Q: The target is an ABM domain-containing protein from Lactobacillales, and the binder is an antibody Fv.

Target: MKVINASFFIKGDQRDNFLSDTKELISETRKEDGCLAYNLYESLEERNTFIMVEIWKDQFAIDTHNQNPLLQNFVSKIADYSLKAPDLKISELGE

Starting design: VH: QVQLVQSGAEVKKPGASVKVSCKASGYTLDMYKINWMRQAPGQGLEWMGWISPAFGIATYADKFQGRVTFTLDTSISTAYMELSRLRSDDTAVYYCARAESGYDYTGKLKWGQGTLVTVSS VL: DVVMTQSPLSLPVTLGQPASISCRSSQSLLDKYGKNYLHWYLQKPGQSPQLLIYLASNREWGVPDRFSGSGSGTDFTLKISRVEAEDVGVYYCMQVLQARYTFGQGTKLEIK

Co-folded model of the target and the binder:
């Protein structure tokens, strides 16, 4: 299993746009085969700092997700929402 | 202010590959996607695709899928487009373009100066 | 992909006369916030494309006020109230709503 932690650092005036666009992305991503978890959280201490916690069955599921038009549209807009570049951490769950 | 400076003109034979560079100044390649377009002589603009620095994801127009590869070297703020198995109808000016920063999402682009690639036998 | 269709493709105009260019998209370019993700570019001979109008109706900084854009959804128009010699070139509409950007075919404006 693979874990992706994607941190987002969102401009205050883009918060509502970001959250609105991620709502649809989250809903459709949870329907994908191999998506085991896909949840967005906000920092209690830093407003507009978010983390998407994702659990995927394998790399094939991630590769399939990366071709999803909703993800590609979200990726195309991320710079407009952001104060700085997102931080992606990918790890393997041990067996 | 963003400036995109592309590599110089190239002359290639059919079957070869070409790699065009696009160096950004005034910002780092860390979150804004880099678009690639081309324009054959006397023809319209074609979108070839984009690469996202933030996610390491590239999207290619169907016409170029399998022949084009986008890469980044963020340490020197440079994007690359490599087109393989060149044909005479790949003769075109190739442009890189990036969204302007500091405003609401609009999809506005800053364009590089273009790179002429000539494919002839 | 969203297909963008321009008309006319060739536009000879007398200096000082108005010009109008149409752009139609195969899908609506109106987003849920009421913005139309359609841009107009001018490519002057020998130059890179330059932005004229963004989001259907907003003039880019430094663009003369004789240029205006209008339309919504699938039908868009670029107007030049009085064509000047410096307006010669090829005009493109471009959609940027879908991540796979697409251009119209171009409209070549010439002084006759």
């Amino acid at each position: 299993m693979k874990v992706i932690n994607a941190s987002f650092f969102i401009k205050g005036d883009q918060r509502d746009n970001f959250l609105s666009d991620t709502k649809e992305l989250i809903s459709e991503t949870r329907k994908e085969d191999g998506c085991l978890a896909y949840n967005l959280y906000e920092s209690l201490e830093e407003r507009n700092t978010f983390i998407m916690v994702e659990i995927w069955k394998d790399q094939f599921a991630i590769d399939t997700h990366n071709q999803n038009p909703l993800l590609q549209n979200f990726v195309s807009k991320i710079a407009d929402y952001s104060l700085k570049a997102p931080d992606l951490k990918i790890s393997e769950l041990g067996e | 202010q963003v400036q995109l400076v592309q590599s110089g003109a190239e002359v290639k034979k059919p079957g070869a590959s070409v790699k065009v560079s696009c160096k950004a100044s005034g910002y780092t390649l860390d979150m804004y996607k880099i678009n690639w377009m081309r324009q054959a002589p006397g023809q319209g603009l074609e979108w070839m695709g984009w690469i996202s620095p933030a996610f390491g994801i590239a999207t290619y127009a169907d016409k170029f899928q399998g022949r084009v590869t986008f890469t980044l070297d963020t340490s020197i703020s440079t994007a690359y487009m490599e087109l393989s198995r060149l044909r005479s109808d790949d003769t075109a000016v190739y442009y890189c373009a990036r969204a302007e920063s500091g405003y609401d999402y609009t999809g506005k682009l800053k364009w590089g100066q273009g790179t002429l690639v000539t494919v002839s036998s | 992909d969203v297909v963008m269709t321009q008309s006319p493709l060739s536009l000879p105009v007398t200096l000082g006369q108005p010009a109008s260019i149409s752009c139609r998209s195969s899908q609506s370019l109106l987003d849920k916030y009421g913005k139309n993700y359609l841009h107009w570019y001018l490519q002057k001979p020998g130059q890179s494309p330059q932005l004229l109008i963004y989001l259907a109706s907003n003039r880019e900084w430094g663009v003369p006020d004789r240029f205006s854009g209008s339309g919504s959804g699938t039908d868009f128009t670029l107007k030049i109230s009085r064509v000047e010699a410096e307006d010669v070139g090829v005009y493109y509409c471009m959609q940027v709503l879908q991540a796979r950007y697409t251009f119209g075919q171009g409209t070549k404006l010439e002084i006759k």

How does this design sit on the target?

A: All structures and binding effects here are computed predictions, with no experimental measurement behind them. Residues are numbered sequentially along each chain, not by an antibody scheme.

The Fv covers a largely helical surface. In CDR-H2, heavy F55 rests on a hydrophobic patch of target F8, V75, I78, P86 and L88, while heavy W50 meets target Q72 and V75. CDR-H1 lies against target A79, K84 and A85, and CDR-H3 reaches target D80. The light chain touches target N17, S20, D21 and N73.

Q: Heavy F55->Y adds a hydroxyl to the ring on that hydrophobic patch. How does binding shift, if at all?

A: Predicted binding shifts upward, and this variant becomes the running best. Heavy Y55 keeps target F8, V75 and L88, and trades I78 and P86 for F74. Hydrogen bonds appear from heavy K33 to target S76, and from the backbones of heavy G102 and Y103 to target D80 and Q14 respectively, while heavy Y105 leaves target D80. The hydroxyl has no evident partner, so the gain may come from the interface settling differently.

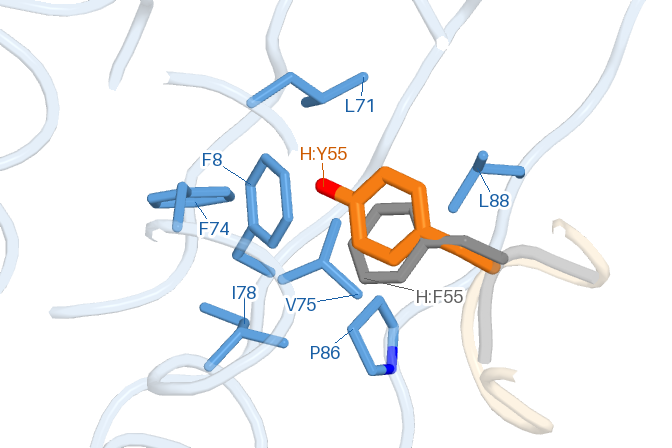
Heavy F55->Y among target F8, F74, V75 and L88, with the old side chain gray, the new one orange and target residues blue. The close-ups each come from a single predicted structure, whose polar contacts are dashed; a bond that most other predictions lack is treated as absent in the text.

Q: Heavy M31 now lies against target A79, S82, K84 and A85. Is binding preserved with heavy M31->L?

A: No, it is predicted to be reduced. Leucine holds target A79 and S82 but loses K84 and A85. The hydrogen bonds just gained also go, although heavy Y105 picks up target Q14 and D80. A branched side chain probably cannot follow this target loop as flexible methionine does.

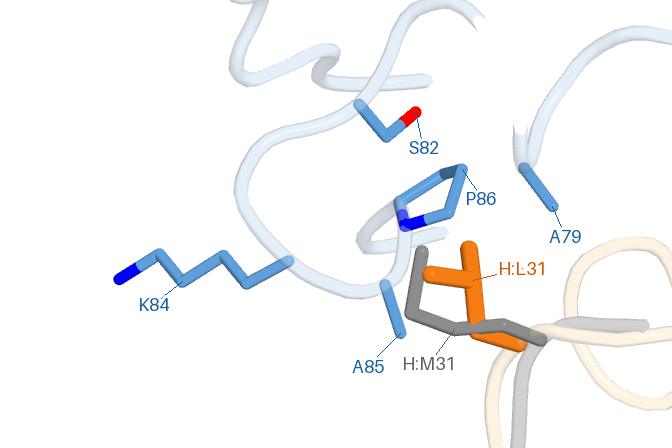
Heavy M31->L beside target A79, S82, K84 and A85.

Q: Heavy M31->F puts a ring where methionine meets that same stretch. Stronger binder, weaker binder or no change?

A: A much weaker binder, by prediction. No reliable bound arrangement emerges, so there are no new contacts to read. The rigid ring may fit poorly against the loop.

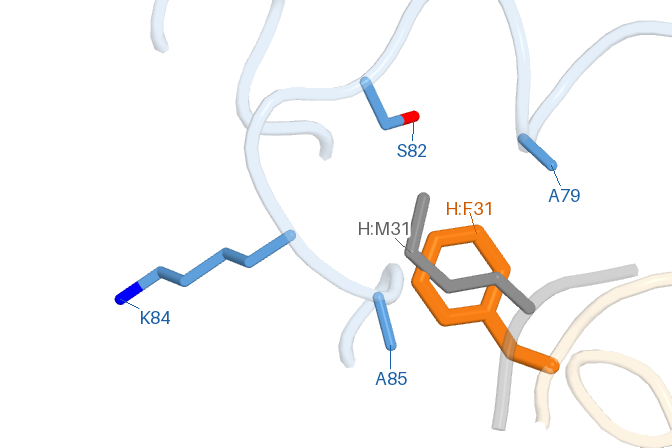
Heavy M31->F with target A79, S82, K84 and A85.

Q: Heavy Y55 sits on target F8, F74, V75 and L88. How does heavy Y55->R affect the bound state?

A: The modelled bound state is greatly destabilised, and the Fv's placement becomes uncertain. The likely cost is removing an aromatic ring and bringing a charge onto a nonpolar patch.

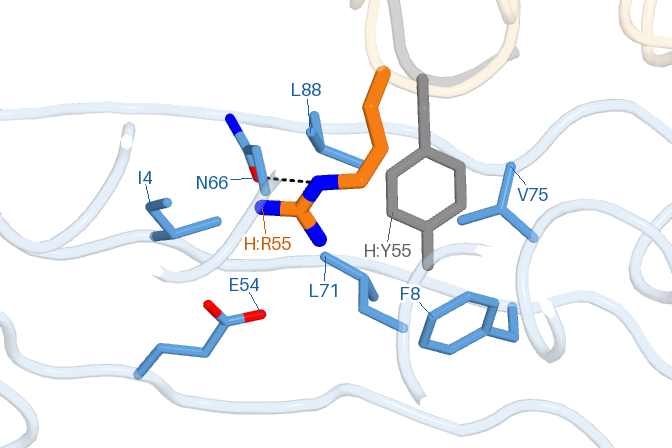
Heavy Y55->R amid target F8, E54, N66, L71, V75 and L88.

Q: Heavy Y32 touches target A79 and hydrogen-bonds to target D80. What would you expect heavy Y32->Q to do to binding?

A: Probably weaken it sharply, and the prediction offers no trustworthy pose. Glutamine can form hydrogen bonds, but presumably cannot replace a ring that both supplies packing and holds a hydroxyl in position.

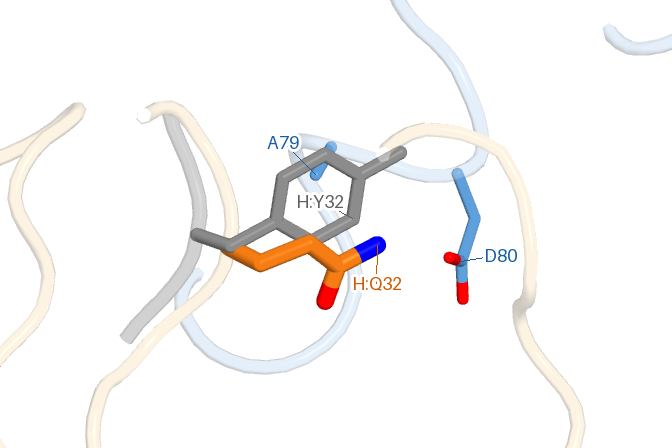
Heavy Y32->Q next to target A79 and D80.

Q: In CDR-H3, heavy D104 only grazes target Q14 and D80. Does binding shift with heavy D104->P?

A: It shifts downward in the prediction. Proline makes no lasting contact with the target. Heavy Y103 exchanges its backbone hydrogen bond to target Q14 for simple packing, and heavy Y105 moves from target S76 to D80. Proline's constraint on the backbone may reshape the loop at its neighbours' expense.

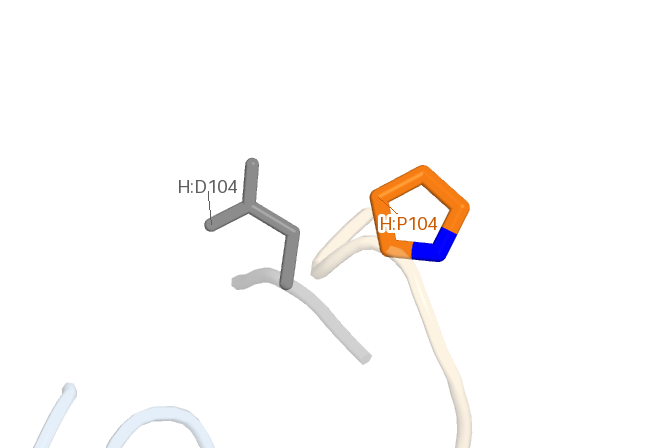
Heavy D104->P, with the earlier binder laid onto the new pose and no target residue near enough to draw.

Q: Heavy W50 leans on target Q72 and V75. Is binding preserved in the heavy W50->Y variant?

A: No, computed binding is greatly reduced, with no dependable picture of the complex. Being aromatic is apparently not enough here, and tryptophan's broader ring system may be needed to fill the space against the helix.

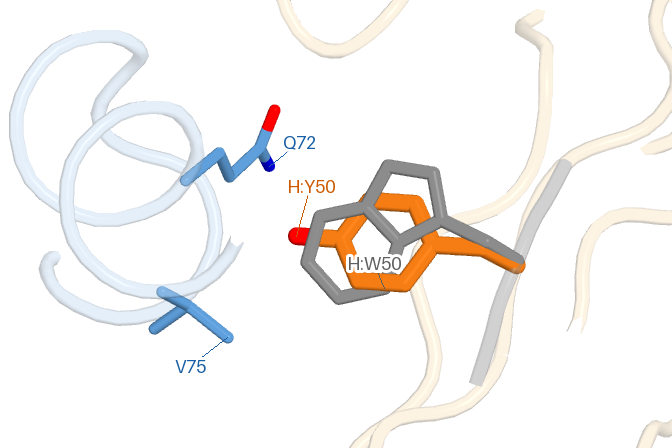
Heavy W50->Y by target Q72 and V75, with the variant laid onto the earlier design's pose.

Q: Light R100, in CDR-L3, just brushes target Q72. Where does light R100->I belong: stronger, weaker or unchanged?

A: It is a far weaker predicted binder, with no convincing docked position. So faint a contact does not explain the loss, though the arginine might support the antibody's own loops. The running best still carries only heavy F55->Y.

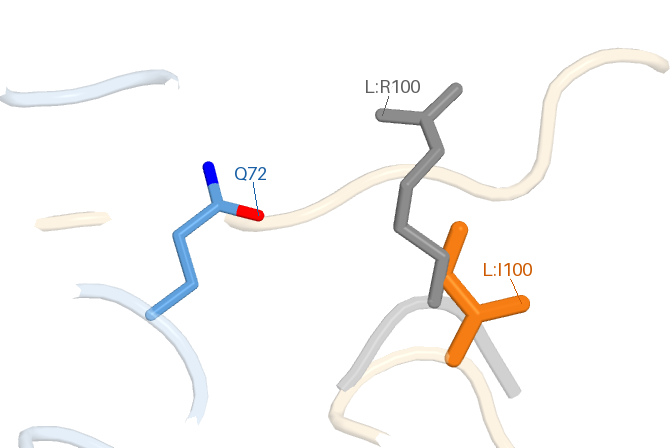
Light R100->I near target Q72.

Q: In that design, light Y33 skims target N17, S20 and D21. How would you characterise the impact of light Y33->R on the bound state?

A: The modelled bound state is stabilised, and the mutation joins the running best. Light R33 lies along target N17, hydrogen-bonds to it, including to its backbone, and forms a salt bridge with target D21. These polar contacts seem to outweigh the nearby positive charge of target K77.

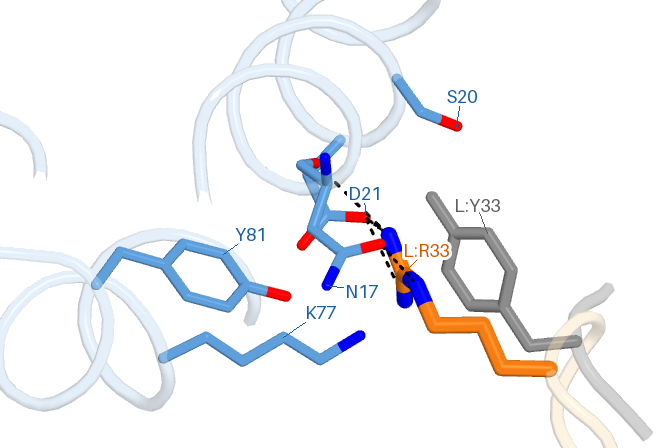
Light Y33->R with target N17, S20, D21 and K77.

Q: Heavy Y103 rests against target D13 and hydrogen-bonds to it, while its backbone bonds to target Q14. What should heavy Y103->V do to binding strength?

A: It is expected to weaken it. Valine gives up those contacts and scarcely reaches target D80. Heavy K33 and Y105 lose a hydrogen bond and packing, respectively, at target S76, and heavy G102 loses its bond to target D80, though heavy I57 gains target V75. A short nonpolar side chain probably cannot secure the loop at this polar site.

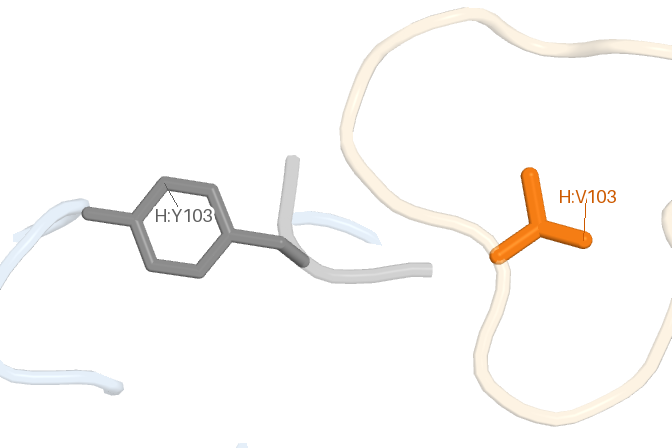
Heavy Y103->V, with the earlier binder laid onto the new pose and no target residue close enough to show.

Q: Heavy Y32->N replaces the tyrosine on target A79 and D80 with a small amide. Which way does binding move, if at all?

A: Steeply downward, as predicted. Heavy N32 hardly meets target A79 and has no bond to D80. The bonds from heavy K33 to target S76 and heavy G102 to target D80 vanish, as does heavy Y103's packing on target D13. New contacts from heavy I57 to target V75 and the heavy Y105 backbone to target D80 do not compensate. With both amides faring badly, the position seems to need tyrosine's reach and ring.

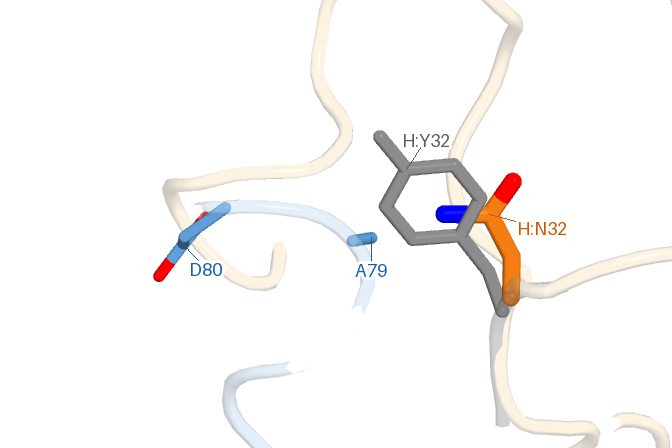
Heavy Y32->N beside target A79 and D80.

Q: Heavy Y103->R puts a long, charged side chain where tyrosine meets target D13 and Q14. Is binding preserved?

A: Preserved and improved in the prediction, so this mutation is also carried into the running best. Heavy R103 forms a salt bridge with target D13 and keeps the backbone bond to target Q14. Tyrosine and arginine both reach the aspartate, unlike valine, and the complementary charge probably gives arginine its advantage.

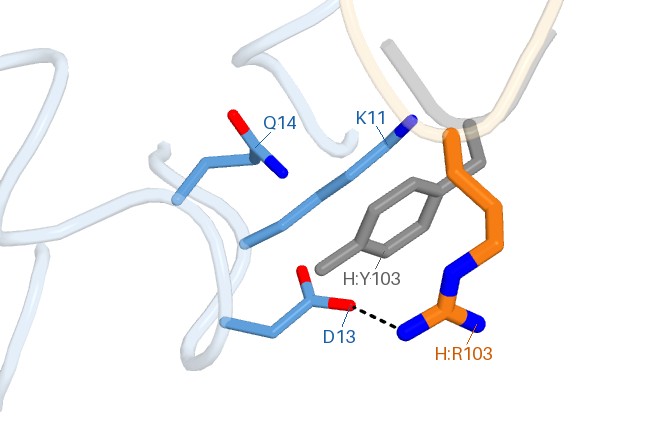
Heavy Y103->R with target K11, D13 and Q14.

Q: Heavy S101 makes only glancing contact with target D80. Is heavy S101->I a stronger binder, a weaker one or no different?

A: A weaker binder, as computed. Isoleucine finds no stable contact, and neighbouring heavy G102 loses its backbone hydrogen bond to target D80. The added bulk may disturb the loop's approach.

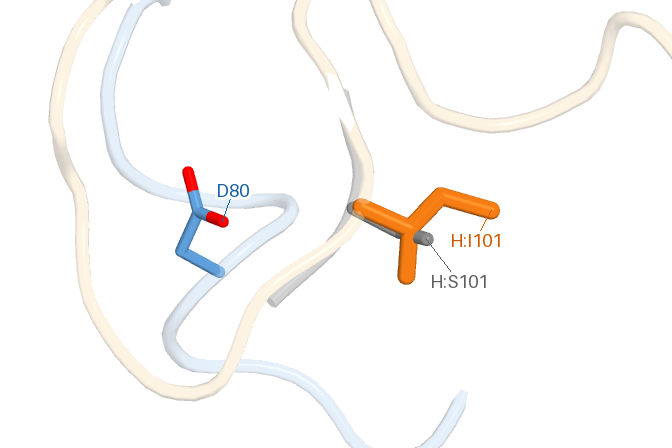
Heavy S101->I near target D80.

Q: Heavy M31 still spans target A79, S82, K84 and A85. What does heavy M31->Y do to the bound state?

A: The bound state is predicted to be destabilised. Tyrosine keeps target A79, K84 and A85 but loses S82. This again suggests that a slim, flexible chain fits best, though the contacts do not explain why tyrosine costs less than phenylalanine.

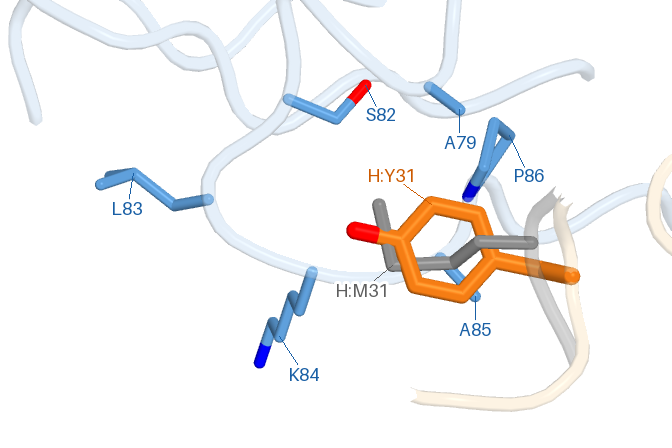
Heavy M31->Y alongside target A79, S82, K84 and A85.

Q: Light R33 hydrogen-bonds to target N17 and pairs with target D21, close to target K77. What would you expect from light R33->L?

A: Much weaker binding is expected. Leucine merely grazes target N17, with no hydrogen bond or salt bridge. Any relief from repulsion by target K77 appears small beside that loss. Like tyrosine, leucine lacks the charge to pair with target D21.

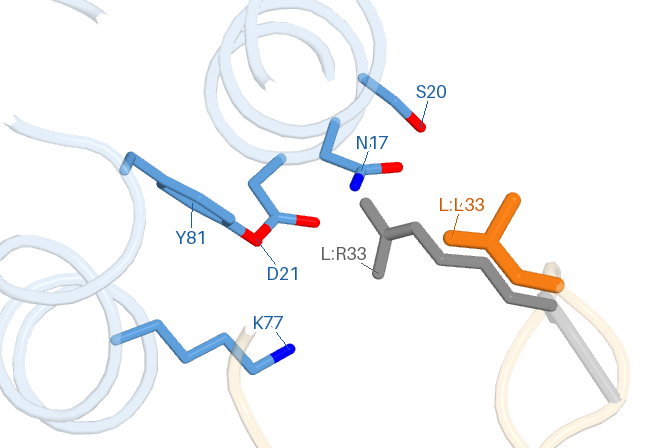
Light R33->L with target N17, S20, D21 and K77.

Q: Which design comes out best overall?

A: The one combining heavy F55->Y, light Y33->R and heavy Y103->R. It is predicted to bind far better than the starting design, with a confidently modelled interface.

Final design: VH: QVQLVQSGAEVKKPGASVKVSCKASGYTLDMYKINWMRQAPGQGLEWMGWISPAYGIATYADKFQGRVTFTLDTSISTAYMELSRLRSDDTAVYYCARAESGRDYTGKLKWGQGTLVTVSS VL: DVVMTQSPLSLPVTLGQPASISCRSSQSLLDKRGKNYLHWYLQKPGQSPQLLIYLASNREWGVPDRFSGSGSGTDFTLKISRVEAEDVGVYYCMQVLQARYTFGQGTKLEIK

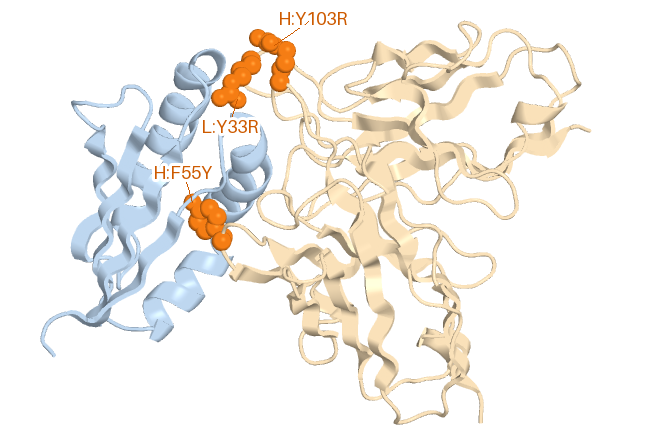
The whole final complex, with the target pale blue, the binder pale orange and the side chains that differ from the start as orange spheres.

Q: What does this target want from a binder?

A: The predictions favor an aromatic core with positive charges facing the target's acidic residues. Tyrosine at heavy 55 covers target F8, F74, V75 and L88, tryptophan at heavy 50 meets target Q72 and V75, and tyrosine at heavy 32 links target A79 and D80. Flexible methionine at heavy 31 follows the target loop around S82 to A85. Arginines at heavy 103 and light 33 pair with target D13 and D21 respectively.

They disfavor arginine on the hydrophobic patch, a smaller ring at heavy 50, amides at heavy 32, branching or rings at heavy 31, and aliphatic side chains in place of the salt bridges. They also favor keeping heavy S101, heavy D104 and light R100, which hardly touch the target but may hold the binding loops in shape.